A phenylalanine on one of the target's helices, between a glutamate and an arginine, offers a binder an aromatic ring flanked by opposite charges. The target is a DUF6966 domain-containing protein from the Terrabacteria group, possibly just one domain of it, and the binder is a nanobody. Every structure and outcome here is computed, and none is measured in an assay.

Target sequence: MDYYLQALQTMHYILNSQNDPNAWFENWVKWISKDITDWEFRQNTDHHIRAYGGMGSFNDLPQIRGGNGNYSIIFDLLRSFCYRFAHLYGKVNKPLDELEEEILHDICNADYQPYKVVNEQVTDYLRAGTLLKNIDVIR

Starting nanobody: QVQLVESGGGLVQPGGSLRLSCAASRSLTSLDVAGWYRQAPGKERESVASHELGDALYYADSVKGRFTISRDNAKNTVYLQMNSLKPEDTAVYYCTTYSLRTYELSWGQGTQVTVSS

Computed backbone of the complex, before any changes:
């Protein structure tokens, strides 16, 4: 399973797990659901690209909770990955696996990485194809 | 663990019509996406039509205006009405379903459609 699909599915799972009395996450659950479908069936990223930019965009979500505080950290990493992947896929001449690994490497090796231990676990599970399965054992 | 059984394929002349059916072993209301793929010899598999979240419909550009996807939840069946068939539509057609609760993609065995003059 590629990293983009795992990241989308894991973000979808995290968003669905939120206590959402004001329906703030509901529209984004639907949005990511279409991104998953577009990728699984058509390898298309255009809809995900439209999630970003401006006030009220995917970058302006309410605080994500759960996973003993790790869901917000995991979600931020995955969102950054999906943003970069969606903007580059089909626009650079690289194999899929090489593109995904370069993006993951760049995000995880930034000098200001205060969540290094969590990010390394996410990276390991992405590479194993088991991120969603192990989301709740990340510490 | 959704079992999908396609039917309705066959041989048809150009300009003809066929209706494909896909019976699902689980309620269609518990599945978030139901649709059809096709694969022609020597070609990659392509999404043809799907009934997606919010009753949104997808059609490949090559079939728009000729193919219609529909579903009958009471019969647990997805249909693909194929009109004005062309030789380029010749392929094995697969019923597919996807669950956004389990992230499970399921496929049928396929049904052959052949459009030949």

Numbering runs sequentially along each chain and follows no antibody scheme. That phenylalanine is the target's F41, and the binder's V33, Y37, Y98 and L105 surround it. The binder's CDR3 loop also reaches the target's Q9, H12 and I36, while CDR2 meets the target's R42. Each round mutates the running best and is judged against it.

What would you expect V33I and Y103A together to do to the strength of binding?

Prediction: Weaken it greatly. The binder's V33, in CDR1, rests against the target's F41. Its Y103, in CDR3, lies against the target's Q9, H12 and L132, and hydrogen-bonds to H12 and the backbone of Q9 and Y13. The variant cannot be placed reliably on the target. Losing the large tyrosine is a plausible cause, though isoleucine's extra bulk may contribute. The starting design stays.

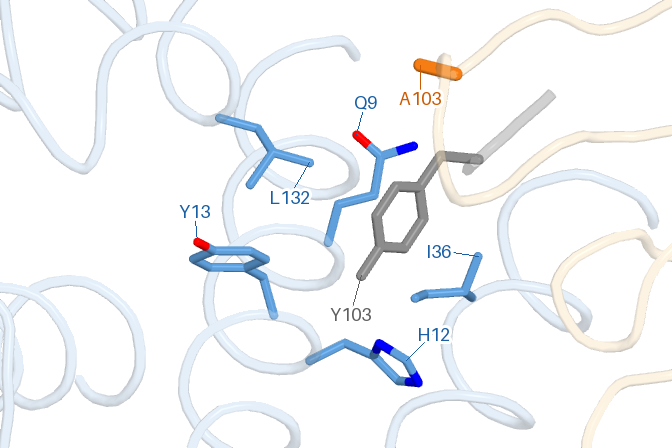
Y103A beside the target's Q9, H12, Y13, I36 and L132, with the old side chain gray, the new one orange and target residues blue. In every panel, a dashed line is a polar contact in that particular model; the text goes by what most predictions agree on, which may be fewer bonds.

If L53K goes into the binder, is the complex more or less stable?

Prediction: About equally stable. The binder's L53, in CDR2, only grazes the target's S33, and lysine finds no lasting partner. The neighboring E52 loses its packing against the target's T37. Leucine seems to offer little to lose here, and the starting design remains the running best.

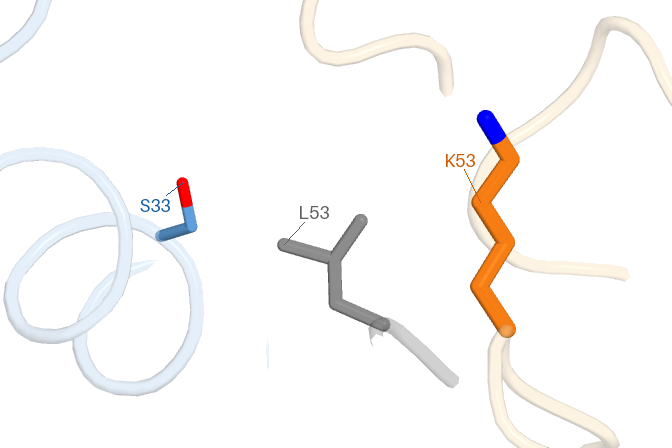
L53K near the target's S33.

What do L100I and Y103H do to affinity for the target?

Prediction: Reduce it sharply. The binder's L100, in CDR3, sits against the target's H12, S33 and I36. Isoleucine branches closer to the backbone, while histidine at 103 has a shorter reach than tyrosine. No dependable binding geometry emerges, so either change could be responsible. Neither is kept.

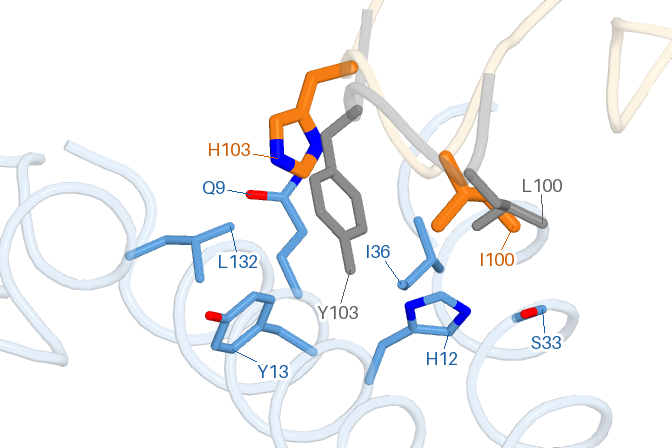
L100I and Y103H with the target's Q9, H12, Y13, S33, I36 and L132.

How do L100I and Y103W change the binder's engagement with the target?

Prediction: They weaken it severely. Again the variant has no trustworthy placement. Tryptophan may be too bulky for the space by the target's H12 and L132, but this round shares L100I with the previous one, so isoleucine could account for both results. The starting design stands.

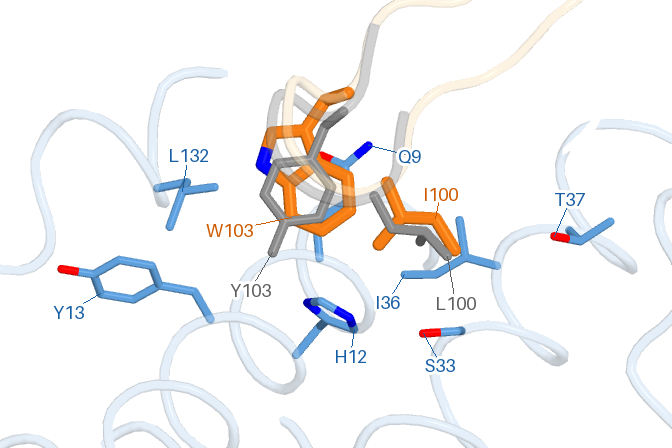
L100I and Y103W among the target's Q9, H12, Y13, S33, I36 and L132.

With A34V and L105R, is binding increased, decreased or unchanged?

Prediction: Increased. The binder's L105, in CDR3, only packs against the target's F41. Arginine preserves that contact and adds a salt bridge to the target's E40 and a hydrogen bond to its backbone. The binder's L53 also settles against the target's S33. Position 34, in CDR1, makes no stable target contact as alanine or valine. The link to E40 is the likelier explanation, although valine could act indirectly. Both mutations enter the running best.

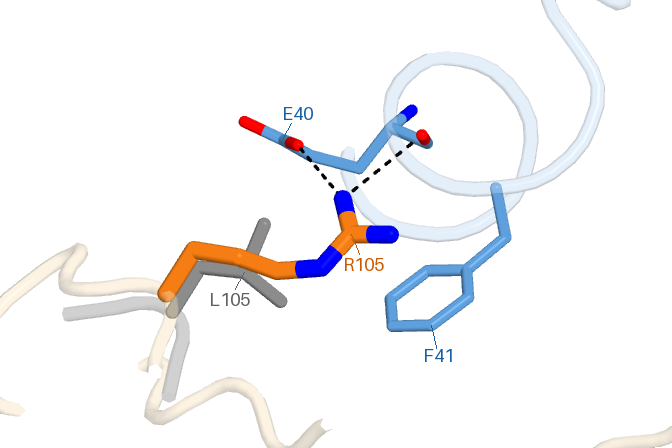
L105R beside the target's E40 and F41.

What should Y103F and R105P do to binding strength?

Prediction: Weaken it greatly. Phenylalanine at 103 keeps the packing against the target's Q9, H12 and L132 and adds I36, but loses the hydrogen bond to H12. Proline at 105 gives up arginine's contacts with the target's E40 and F41, and may also distort the loop. The binder's L53 slips off the target's S33. The pair is discarded.

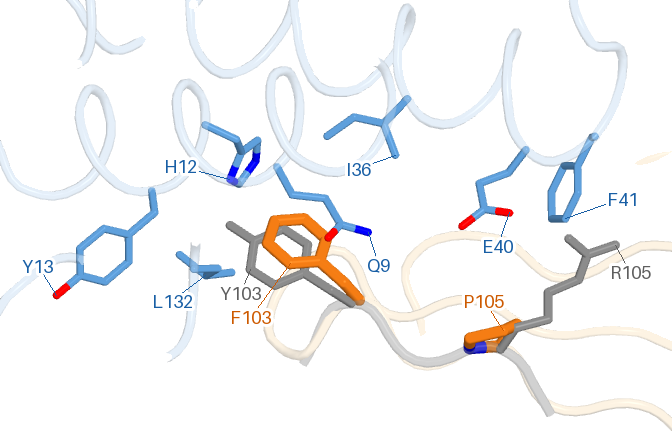
Y103F and R105P with the target's Q9, H12, I36, E40, F41 and L132.

With Y103F and R105K in the binder, is the complex more or less stable?

Prediction: About equally stable. F103 makes the same contacts as in the previous round. Lysine at 105 lacks the salt bridge, yet still packs against the target's F41 and hydrogen-bonds to the backbone of E40. The two variants differ only at 105, which points to proline as the cause of the earlier drop and suggests that the hydroxyl at 103 is dispensable in this setting. The running best keeps Y103 and R105.

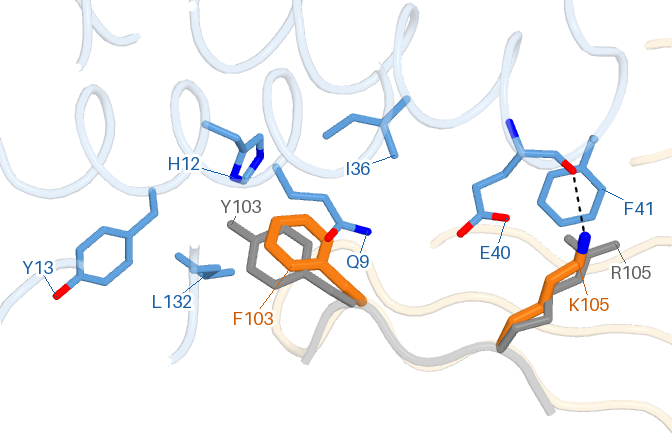
Y103F and R105K with the target's Q9, H12, I36, E40, F41 and L132.

What happens to affinity with E52A and Y58K?

Prediction: It falls steeply. In CDR2, the binder's E52 forms a salt bridge with the target's R42, despite lying near the like-charged D38. The binder's Y58 packs against R42 and hydrogen-bonds to the target's K34. The variant yields no reliable docked structure. Removing an acid and adding a base beside an arginine is plausibly unfavorable, but the two effects cannot be separated. Neither mutation is kept.

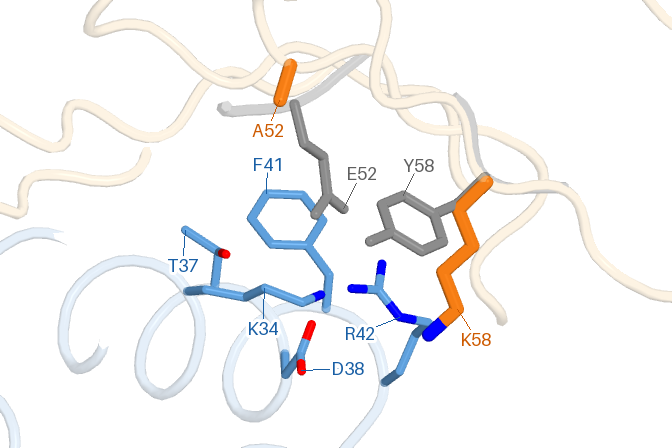
E52A and Y58K, overlaid on the running best's pose, near the target's K34, T37, D38, F41 and R42.

How do L53F and L100F alter engagement with the target?

Prediction: They strengthen it. At the binder's position 53, leucine touches only the target's S33, whereas phenylalanine also reaches K34. At 100, leucine now touches the target's S33 and I36, and phenylalanine adds H12. The broader rings probably cover more of the helical surface, though this round cannot divide the credit. Both join the running best.

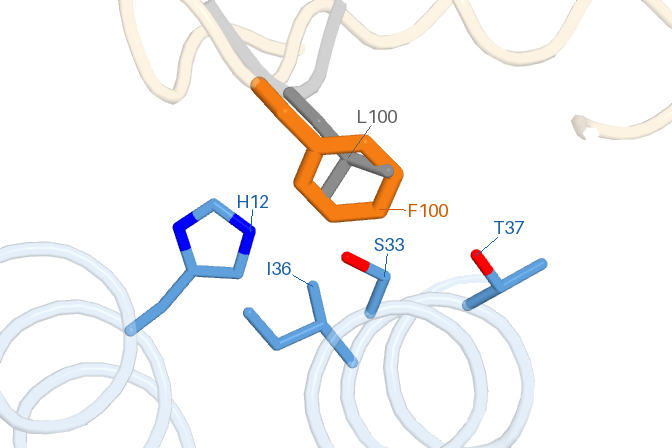
L100F against the target's H12, S33, I36 and T37.

Does Y98H leave binding increased, decreased or unchanged?

Prediction: Greatly decreased. The binder's Y98, in CDR3, hydrogen-bonds to the target's Q9 while packing against I36, E40 and F41. Histidine keeps F41 and forms a hydrogen bond to E40, but loses Q9 and I36. The smaller ring apparently cannot span the site as tyrosine does. Y98 stays.

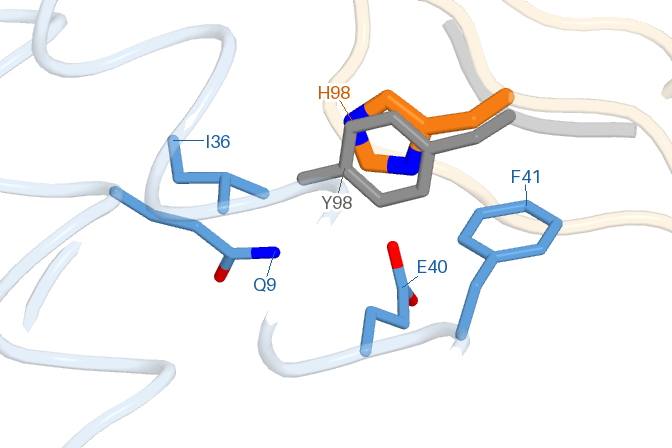
Y98H among the target's Q9, I36, E40 and F41.

What would you expect of R105T for the strength of binding?

Prediction: Stronger binding. Threonine gives up arginine's salt bridge to the target's E40, but hydrogen-bonds to that residue and packs against both it and F41. The binder's Y103 gains a backbone hydrogen bond to the target's Q9, while Y98 loses its packing against E40. A compact polar side chain may let the loop sit more snugly, and a positive charge appears unnecessary. T105 is carried forward.

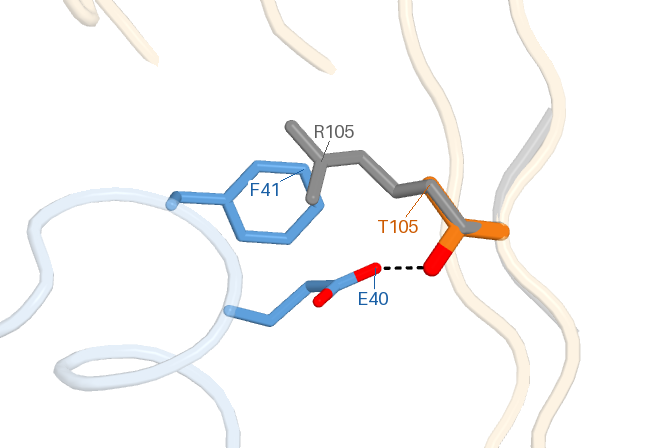
R105T beside the target's E40 and F41.

If F53Y and F100H go in, is the complex more or less stable?

Prediction: Less stable. Tyrosine at 53 keeps the target's S33 but trades K34 for K30. Histidine at 100 retains the target's S33 and I36 but loses H12, and the binder's Y103 loses its backbone hydrogen bond to the target's Q9. Both new rings are more polar, which may suit these packing roles less well, though neither is tested alone. The phenylalanines stay.

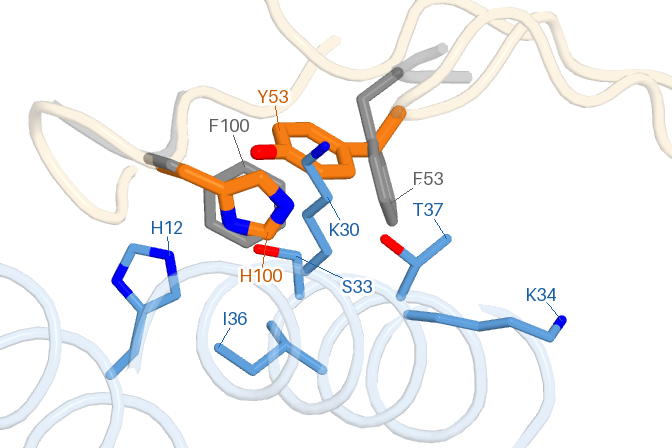
F53Y and F100H with the target's H12, K30, S33, K34 and I36.

What do Y58F and T96S do to affinity?

Prediction: Leave it about the same. Phenylalanine at 58 lies against the target's R42 as tyrosine does, suggesting that the ring matters more than the hydroxyl. The binder's position 96, in CDR3, only brushes the target's F41 as either threonine or serine. The running best is unchanged.

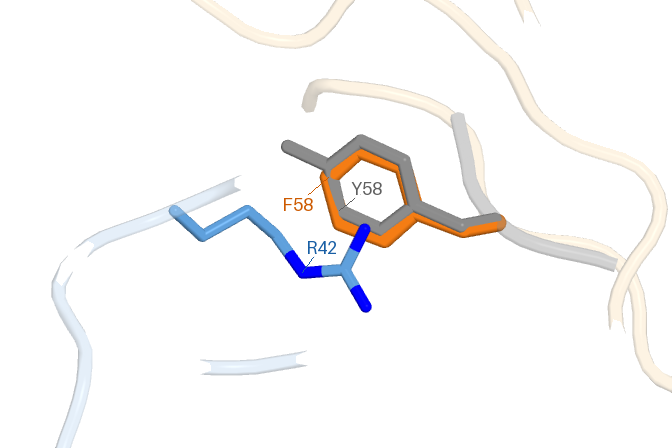
Y58F next to the target's R42.

How does F100A change the binder's hold on the target?

Prediction: It weakens it greatly. The binder's F100 covers the target's H12, S33 and I36, whereas alanine makes only glancing contact with H12. The binder's F53 also loses the target's K34. This single mutation suggests that bulk at 100 both fills the surface and supports nearby contacts. F100 stays.

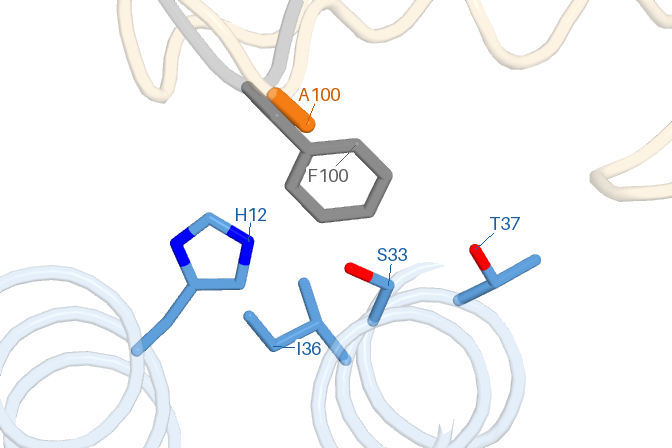
F100A facing the target's H12, S33, I36 and T37.

Is binding increased, decreased or unchanged by F53K?

Prediction: Greatly decreased. Lysine loses the ring's packing against the target's S33 and K34 and gains no steady contact of its own. Other contacts shift too: the binder's Y37 loses its hydrogen bond to the backbone of the target's F41, the binder's S47 gains one, and T105 stops packing against the target's E40 and F41. Lysine was neutral in place of a barely engaged leucine, so the cost here probably reflects the lost ring more than the added charge. F53 stays.

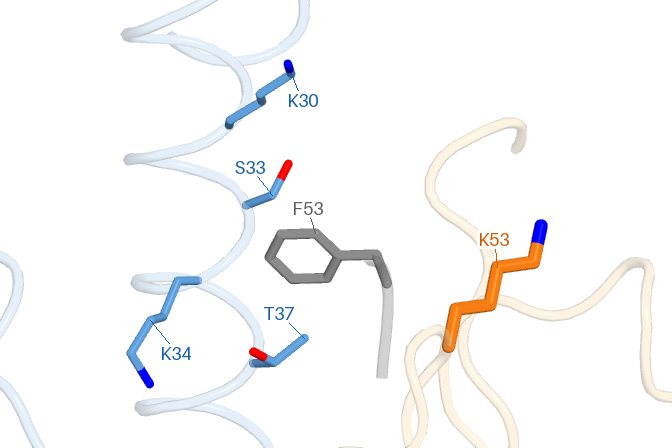
F53K near the target's K30, S33, K34 and T37.

What is Y58D likely to do to binding strength?

Prediction: Weaken it greatly. Aspartate still touches the target's R42 and adds a salt bridge, and the binder's S50 gains a hydrogen bond to the same arginine. However, the binder's E52 swaps packing for a hydrogen bond at the target's T37, and T105 loses the target's F41. The contacts do not readily explain so large a drop. An aromatic face may suit R42 better than a second acid near the binder's E52. Y58 stays.

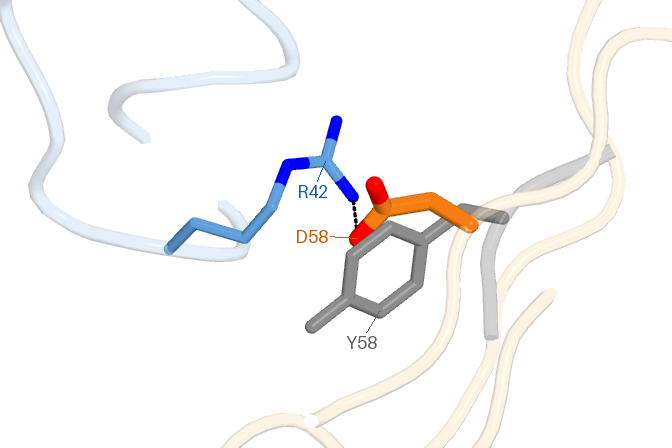
Y58D next to the target's R42.

The best design overall comes from the R105T round and differs from the start by A34V, L53F, L100F and L105T. It is predicted to bind far better than the start, with a confidently modelled interface.

Final nanobody: QVQLVESGGGLVQPGGSLRLSCAASRSLTSLDVVGWYRQAPGKERESVASHEFGDALYYADSVKGRFTISRDNAKNTVYLQMNSLKPEDTAVYYCTTYSFRTYETSWGQGTQVTVSS

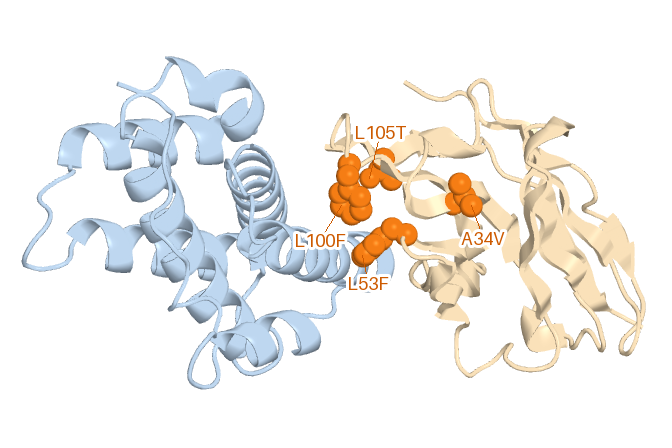
The final complex, with the target pale blue, the binder pale orange and side chains that differ from the start as orange spheres.

For this target, the predictions favor aromatic rings spread over the helices. In the binder, they favor tyrosine at 98 to span the target's Q9, I36 and F41, phenylalanine at 100 over H12, S33 and I36, and phenylalanine at 53 against S33 and K34. Tyrosine or phenylalanine appears suitable at 103, beside the target's Q9, H12 and L132, and at 58, against R42.

Around the target's F41, the favored design retains the binder's V33 and Y37 and places threonine at 105, where it can both pack and hydrogen-bond to the target's E40. It also keeps the binder's E52 paired with the target's R42, although that salt bridge is never tested alone.

The predictions argue against shrinking the rings at 98 or 100, replacing the ring at 53 with lysine, or putting proline at 105 or aspartate at 58. Alanine, histidine and tryptophan at 103, isoleucine at 100 and lysine at 58 are suspect too, though each appears only alongside another mutation. On this surface, the predictions favor close packing over an extra salt bridge.